# Shaping an antibody against an arginine-rich strand of a quinone reductase

An arginine flanked by two more arginines marks the site studied here, on the F420H(2)-dependent quinone reductase of Mycobacteriaceae. The binder is an antibody Fv. All the structures and binding effects that follow are computed rather than measured.

Target sequence: MSSAVVTPELLLVSTGAKTGRRRTTPLTYFTDGDRAVVVASNYGGSRHPAWYYNVLANPRVTISAGGYTGTFVGHEASGAERDRLWNLAKSFIPSYADYERLAGGRTIPVLTFTETD

Starting design: VH: EVKLLESGPGLVAPSESLSITCTISGFSVTSAALSWIRQPPGKGLEWLGVILIDGETDFNSLFKSRLSITRDNSKSQVFLEMDSLQTDDTAMYYCAKGKDTRIFAYWGQGTSVTVSS VL: EIVMTQSPKFMSTSIGDRVNITCKATQNILIDVTWYQQKPGQSPQALIFLASLRHTGVPARFTGSGSGTDFTLTINNVKSEDLADYFCLQDYTDELTFGSGTKLEIK

A model of the two together, with the target as the first chain:
């Protein structure tokens, strides 16, 4: 008997600093307090995904999830906070441990998004 | 204040080339992507192409072989060039800019081009 | 190329009515749709972006909905100034495409 694991997705709308291209990216997320948390796993690839660089350059983003759309500010977690959120991510999505190994020397970034008005 | 103003030749003979200028004020020509859109009489809007912040261009595949988009930063101008005009290239030609993305929040008033033998 | 099929092509309505204009995309474009209004003799103006967000200064009687392939612009309580052509635009890909347009007339 098989079962599907359903993980929640949000749509992240980000803007490229170099080109001005707007990109809408479906991403798996979890919550931590009032924050949405997304990891930049890029499926274990050797480079960070494009949306990560877009958020660093333009932290004010649009997020749509469950029929709600709003403006958020992204922050890259660091230090103990990053490690705590990364361990939380791996507990929710065990395949992230595999992606961590596949990423080689790249530390997978963890981003938090807080709604702003 | 953001302003866009198109200027062009008005009348062009078939098989000749078109050159239209978009003159820009209220922002730097290198700080936003700028698109060209046209509207044949009584018909809908057709996106022609874009020049991106870094100077790269993308074109509508139907017109790509006949189009060039360039800019002159010192004059605050963006140029559309189209080769081998035919009578069905008769249209109102607009330049347009998105606020943060390709939403086209700012439009010029348009310049009319008639291709007539 | 993504084709945006817009309907109806033409609609005649009365002041106070509710109007629905639809766009269907040939593939999933998430929420990457903008709706434009073009009044006679004017350049287009943005109404709704990202399928559902009203652009600055747009009256609340304009609403947008949909995701994936099916999108709707709704005009509630139509007013005489709503006489215009309406267009959807997808910007999910780098080759942008407009819908064919809807002409709204007021009786």
């Amino acid at each position: 008997m098989s079962s599907a694991v359903v993980t929640p997705e949000l749509l992240l709308v980000s803007t490229g600093a170099k080109t001005g291209r707007r990109r809408t990216t479906p991403l798996t997320y979890f919550t931590d307090g009032d924050r949405a948390v997304v990891v930049a796993s890029n499926y274990g690839g050797s480079r960070h995904p494009a949306w990560y660089y877009n958020v660093l350059a333009n932290p004010r983003v649009t997020i749509s999830a469950g029929g709600y759309t709003g403006t958020f500010v992204g922050h890259e977690a660091s230090g103990a906070e990053r490690d705590r959120l990364w361990n939380l991510a791996k507990s929710f999505i065990p395949s992230y441990a595999d992606y961590e190994r596949l990423a080689g020397g790249r530390t997978i970034p963890v981003l938090t998004f807080t709604e702003t008005d | 204040e953001v302003k866009l103003l198109e200027s062009g030749p008005g009348l062009v003979a078939p098989s000749e080339s078109l050159s239209i200028t978009c003159t820009i004020s209220g922002f730097s020509v290198t700080s936003a992507a700028l698109s060209w859109i046209r509207q044949p009489p009584g018909k809908g809007l057709e996106w022609l192409g874009v020049i991106l912040i870094d100077g790269e261009t993308d074109f509508n595949s139907l017109f790509k072989s006949r189009l060039s988009i360039t800019r002159d930063n010192s004059k605050s101008q963006v140029f559309l060039e189209m080769d081998s005009l035919q009578t069905d290239d008769t249209a109102m030609y607009y330049c347009a800019k998105g606020k943060d993305t390709r939403i086209f929040a700012y439009w010029g008033q348009g310049t009319s081009v008639t291709v007539s033998s | 190329e993504i084709v945006m099929t817009q309907s109806p092509k033409f609609m005649s309505t009365s002041i106070g009515d509710r109007v629905n204009i639809t766009c269907k995309a040939t593939q999933n474009i998430l929420i990457d749709v903008t709706w434009y209004q073009q009044k006679p003799g004017q350049s287009p103006q943005a109404l709704i972006f990202l399928a559902s967000l009203r652009h600055t200064g747009v009256p609340a009687r304009f609403t947008g909905s949909g995701s994936g392939t099916d999108f709707t612009l709704t005009i509630n309580n139509v007013k005489s100034e709503d006489l215009a052509d309406y267009f959807c635009l997808q910007d999910y890909t780098d080759e942008l495409t407009f819908g064919s347009g809807t002409k709204l007339e007021i009786k």

The prefixes H: and L: denote the antibody's heavy and light chains, and unprefixed residues belong to the target. Numbering is sequential along each chain and follows no antibody scheme.

In the starting model, CDR-H2 lies along the target loop at Lys18 and Thr19. Aspartates from both chains pair with the strand residues Arg21, Arg22 and Arg23, while light-chain leucines and an isoleucine cover a neighbouring surface that includes Leu11 and Val13. Each mutant is compared with the parent sequence, meaning the best design up to that point.

## 1. H:Leu52Asn

With H:Leu52Asn in CDR-H2, predicted affinity rises sharply, and the mutant becomes the parent sequence. Asparagine rests against Thr19 and Arg21, just as leucine did. Around it, H:Val50 now meets Arg21, and H:Thr101 gains a contact with Ser14 and a backbone hydrogen bond to Arg22, although L:Asp94 loses its salt bridge to Arg21. A compact amide probably suits these polar neighbours better than a hydrocarbon side chain, and may let the surrounding loops settle closer.

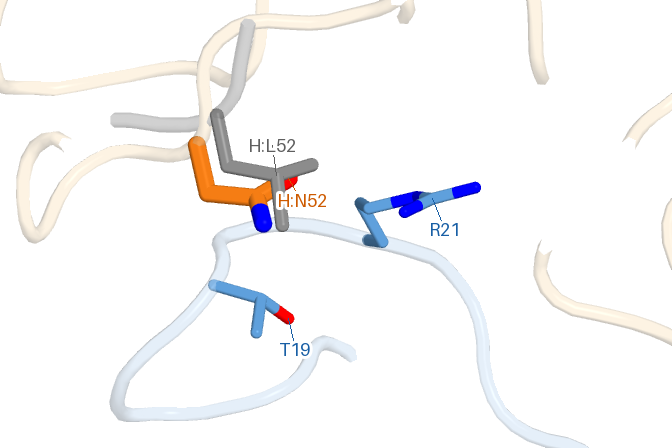
H:Leu52Asn beside Thr19 and Arg21, with the old side chain in gray, the new one in orange and target residues in blue. Dashes in these pictures mark polar contacts in a single prediction; the discussion ignores those that don't recur across predictions.

## 2. L:Leu50Gln

The L:Leu50Gln mutant is predicted to bind far more weakly and is discarded. In the parent, this CDR-L2 leucine lies against Val13, Arg22 and Thr62. The mutant cannot be placed reliably on the target, so its contacts are unknown. A likely explanation is that glutamine gives up nonpolar packing and brings an amide to a spot where it cannot replace its hydrogen bonds to water.

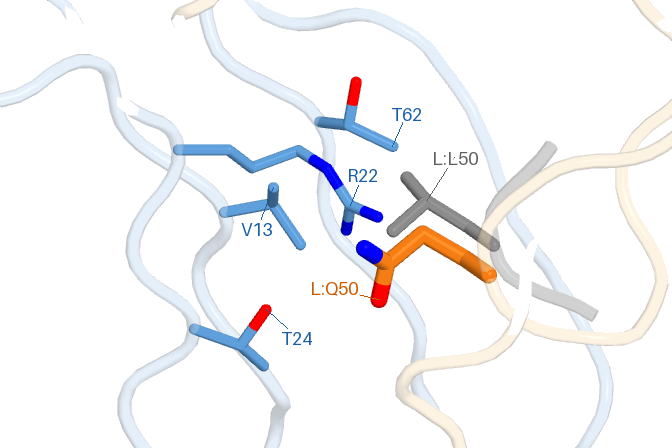
L:Leu50Gln laid onto the parent's pose, with Val13, Arg22, Thr24 and Thr62.

## 3. H:Ala33Pro

The predicted effect of H:Ala33Pro, in CDR-H1, is positive, and the substitution is carried forward. Alanine only grazes Thr19, Gly20 and Arg21, whereas the proline ring sits firmly against Gly20 and Arg21. H:Asn52 also gains a hydrogen bond to Arg21, while H:Thr101 loses its backbone bond to Arg22. Because glycine has no side chain, it leaves the target backbone exposed, and proline seems to add just enough bulk to reach it.

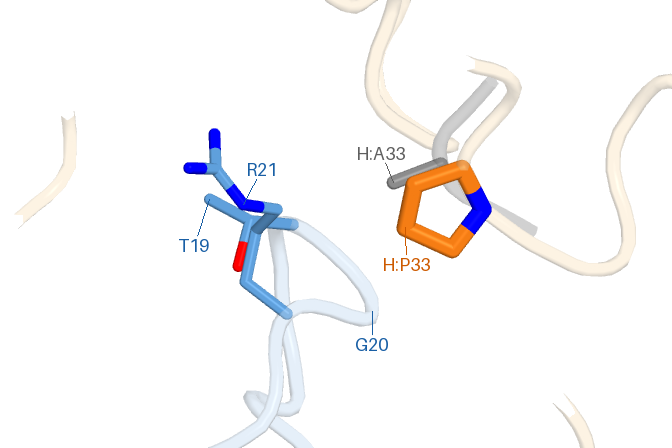
H:Ala33Pro next to Thr19, Gly20 and Arg21.

## 4. H:Asp100Glu

H:Asp100Glu leaves predicted affinity essentially unchanged, so the parent sequence stands. This CDR-H3 aspartate brushes Thr15 and Arg60, and the longer glutamate finds no lasting partner. Elsewhere, gains at Arg22 and Thr69 come with the loss of the H:Asn52 hydrogen bond to Arg21 and the H:Thr101 contact with Ser14. Giving an acid more reach does not ensure that it pairs with a nearby arginine.

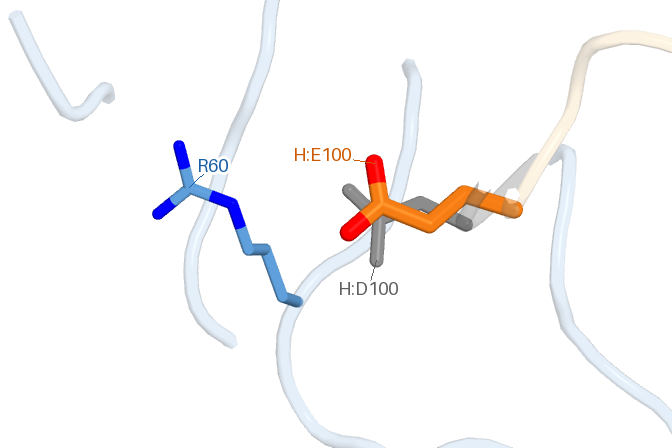
H:Asp100Glu near Arg60.

## 5. L:Leu96Pro

For L:Leu96Pro in CDR-L3, the predicted effect is neutral, and leucine stays. Both side chains only skim Arg21. L:Asp91 gains packing against Arg22, while H:Asn52 loses its hydrogen bond to Arg21. The position appears too peripheral for this exchange to matter.

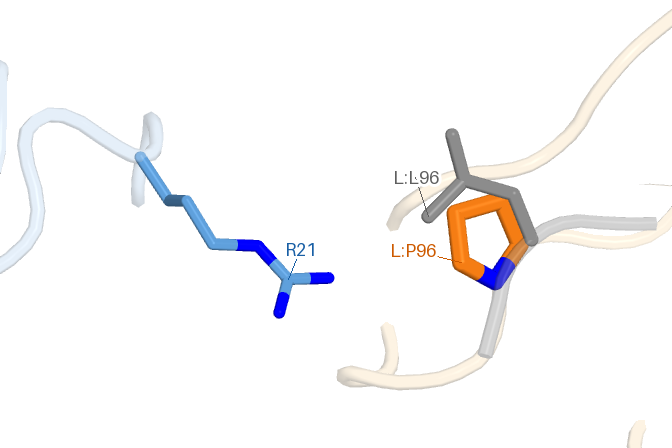
L:Leu96Pro near Arg21.

## 6. L:Asp32Arg

Predicted affinity falls steeply with L:Asp32Arg, which is rejected. The parent's aspartate in CDR-L1 lies against Arg22, forms a salt bridge with it and hydrogen-bonds to Thr24. No dependable model of the mutant complex emerges. Reversing the charge presumably turns attraction into repulsion, while forcing a much longer side chain into the space beside Arg22.

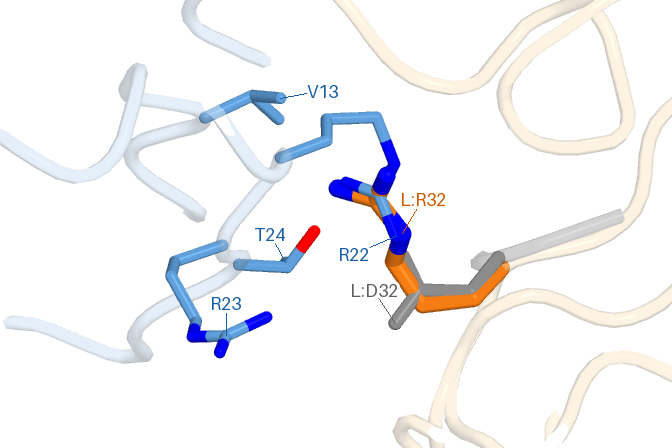
L:Asp32Arg superimposed on the parent's pose, with Val13, Arg22, Arg23 and Thr24.

## 7. L:Ile31Asn

L:Ile31Asn has a strongly negative predicted effect, and isoleucine is retained. This CDR-L1 residue makes a hydrophobic contact with Leu11 in the parent, and with asparagine the antibody's placement becomes uncertain. Leucine's side chain offers an amide no hydrogen-bonding partner, which may explain the loss. Asparagine helps among polar neighbours at H:52, but it seems a poor match for this nonpolar one.

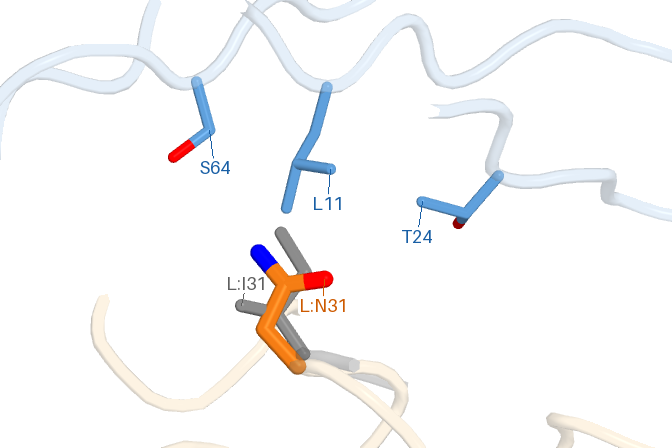
L:Ile31Asn overlaid on the parent's pose, with Leu11, Thr24 and Ser64.

## 8. H:Pro33Tyr

With H:Pro33Tyr, the antibody is predicted to bind much more weakly, so proline remains. The parent's ring fits against Gly20 and Arg21, whereas the mutant yields no trustworthy binding geometry. Together, the residues tried here suggest a shallow space that alanine underfills, proline fills and tyrosine overcrowds.

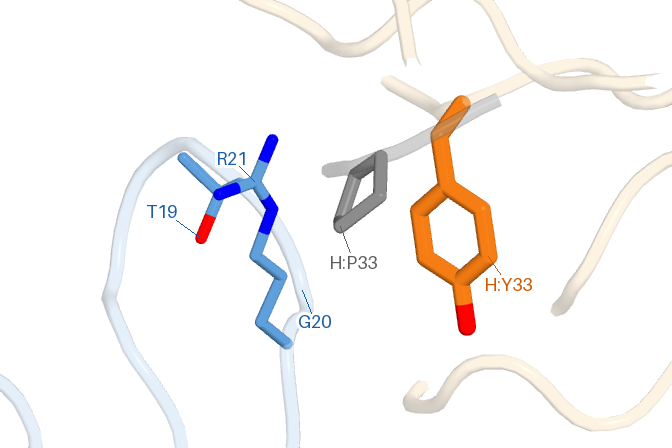
H:Pro33Tyr beside Thr19, Gly20 and Arg21.

## 9. L:Asp94Glu

Predicted affinity holds steady with L:Asp94Glu in CDR-L3, and the substitution is not adopted. Glutamate keeps the backbone hydrogen bond to Arg21 and adds a salt bridge to the same residue. New packing appears elsewhere on Leu11, Arg22 and Thr69, but H:Thr101 loses its contact with Ser14 and its hydrogen bond to Thr62. These changes may cancel, or the new ion pair may be worth little against competition from water.

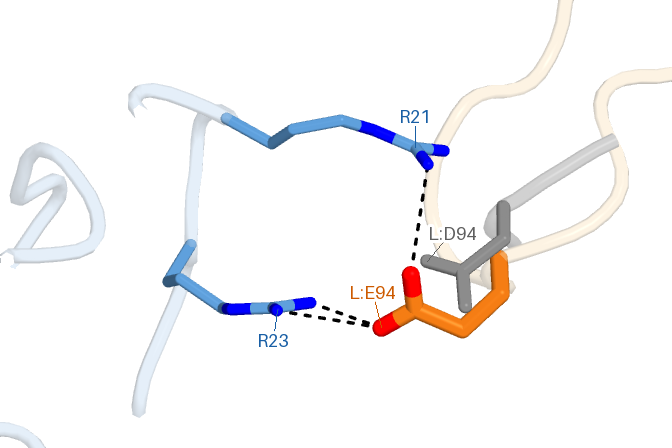
L:Asp94Glu with Arg21 and Arg23.

## 10. H:Ile103Pro

The H:Ile103Pro mutant is predicted to bind more tightly and takes over as the parent sequence. Neither residue at this CDR-H3 position has a persistent contact with the target. L:Leu30 gains packing on Leu11 and L:Leu53 on Thr69, while H:Thr101 lets go of Ser14 and Thr62. The same shifts accompany the neutral ninth mutant, so contacts alone do not explain the gain. Proline restricts backbone rotation and may hold the loop in a favorable shape.

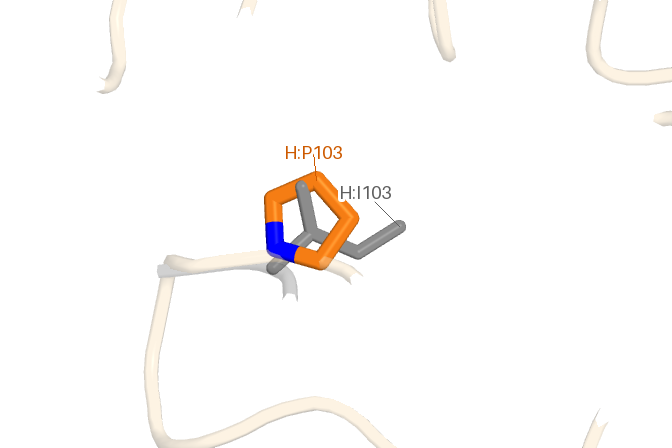
H:Ile103Pro, with no target residue close enough to be drawn.

## 11. L:Asp94Glu

Tested on the new parent, L:Asp94Glu again has a neutral predicted effect, and aspartate is kept. This time aspartate forms a salt bridge with Arg23, which glutamate lacks, and both retain the backbone hydrogen bond to Arg21. Across the two comparisons, a salt bridge is gained or lost with little consequence. The backbone bond is the constant feature.

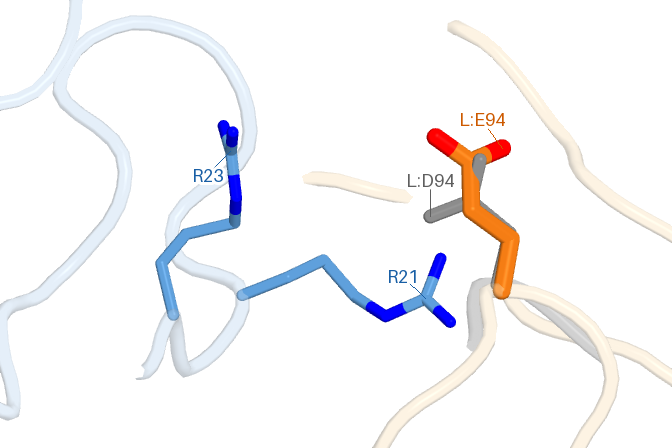
L:Asp94Glu in the new parent, with Arg21 and Arg23.

## 12. L:Leu30Val

Predicted affinity falls with L:Leu30Val, so the parent sequence is unchanged. Leucine in CDR-L1 spans Leu11, Thr24 and Pro26, but valine reaches only Leu11. Since both side chains are nonpolar, the cost probably lies in length: valine is one carbon shorter and leaves part of the surface uncovered.

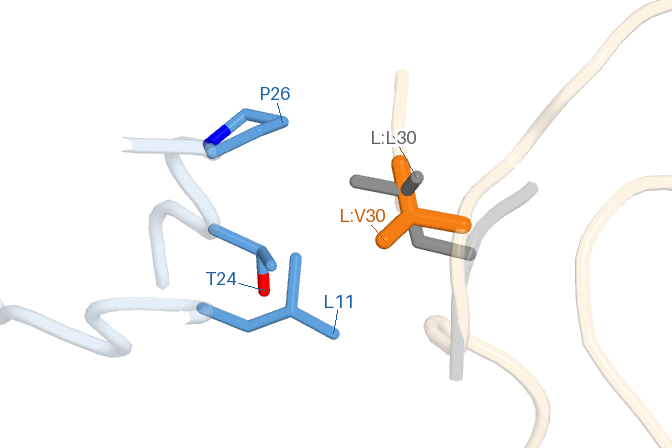
L:Leu30Val facing Leu11, Thr24 and Pro26.

## 13. H:Thr101Leu

The H:Thr101Leu mutant is predicted to bind about as tightly as its parent and is set aside. Threonine in CDR-H3 touches Val13 and Arg22. Leucine keeps these contacts and extends to Ser14, Thr15 and Val61. Why the broader footprint brings no gain is unclear, though covering polar groups may offset the added packing.

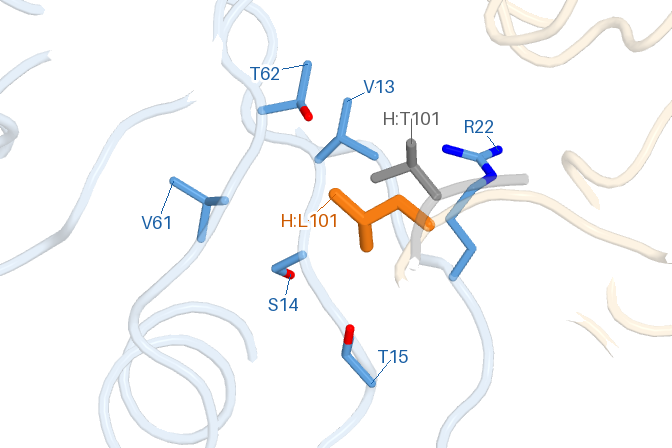
H:Thr101Leu among Val13, Ser14, Thr15, Arg22, Val61 and Thr62.

## 14. L:Thr93Asp

L:Thr93Asp in CDR-L3 makes no appreciable difference to predicted affinity, and threonine stays. Either residue makes only glancing contact with Arg21, and no salt bridge forms. Extra negative charge apparently does little here without the geometry to pair it.

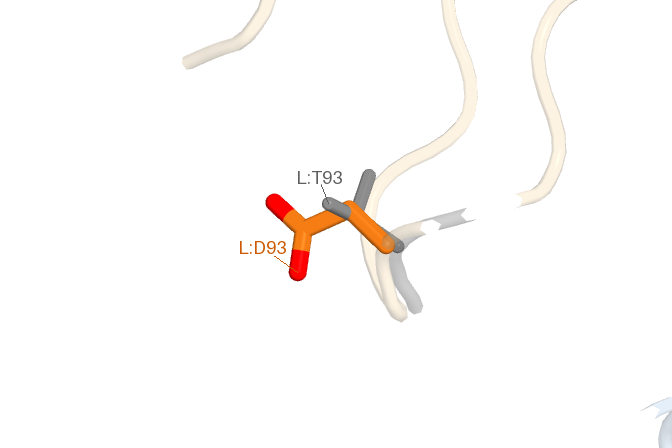
L:Thr93Asp, shown without target residues because none is near enough to be drawn.

## The final design

The best design is H:Ala33Pro + H:Leu52Asn + H:Ile103Pro. It is predicted to bind far more tightly than the starting antibody, and its interface is modelled with confidence.

Final design: VH: EVKLLESGPGLVAPSESLSITCTISGFSVTSAPLSWIRQPPGKGLEWLGVINIDGETDFNSLFKSRLSITRDNSKSQVFLEMDSLQTDDTAMYYCAKGKDTRPFAYWGQGTSVTVSS VL: EIVMTQSPKFMSTSIGDRVNITCKATQNILIDVTWYQQKPGQSPQALIFLASLRHTGVPARFTGSGSGTDFTLTINNVKSEDLADYFCLQDYTDELTFGSGTKLEIK

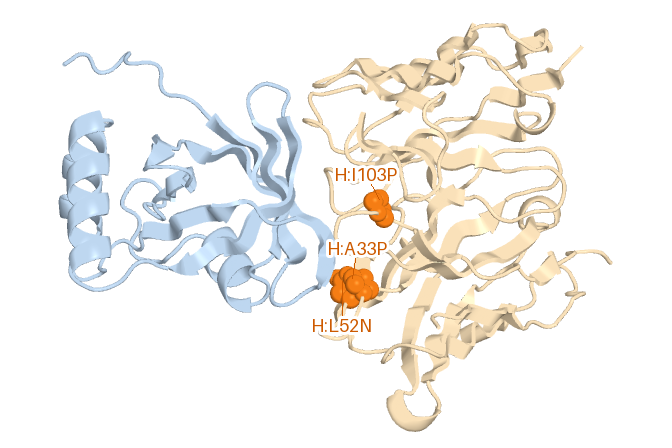
The final complex, with the target in pale blue, the antibody in pale orange and the side chains that differ from the start as orange spheres.

## What this target wants from a binder

Around Thr19, Gly20 and Arg21, the predictions favor compact residues: proline at H:33 and a polar asparagine at H:52. In the final model, H:Ile53 and H:Asp54 pair backbone to backbone with Thr19 and Lys18, though neither was varied. Proline is also favored at H:103, probably for loop shape.

The arginines call for well-placed acids, most clearly L:Asp32 against Arg22. The model also pairs L:Asp91 with Arg22 and H:Asp58 with Arg21, both untested. The pairings of L:Asp94 with Arg23 and H:Asp100 with Arg60 vary between models, and both positions tolerate glutamate.

Over Leu11, Val13 and Pro26, the predictions favor large aliphatic side chains, supplied by L:Leu30, L:Ile31 and L:Leu50. They argue against amides at L:31 and L:50, a shorter residue at L:30, positive charge at L:32 and a bulky aromatic at H:33. Adding charge at the rim or enlarging H:101 brings no predicted gain, so matching each side chain to its immediate neighbours appears to matter more than accumulating contacts.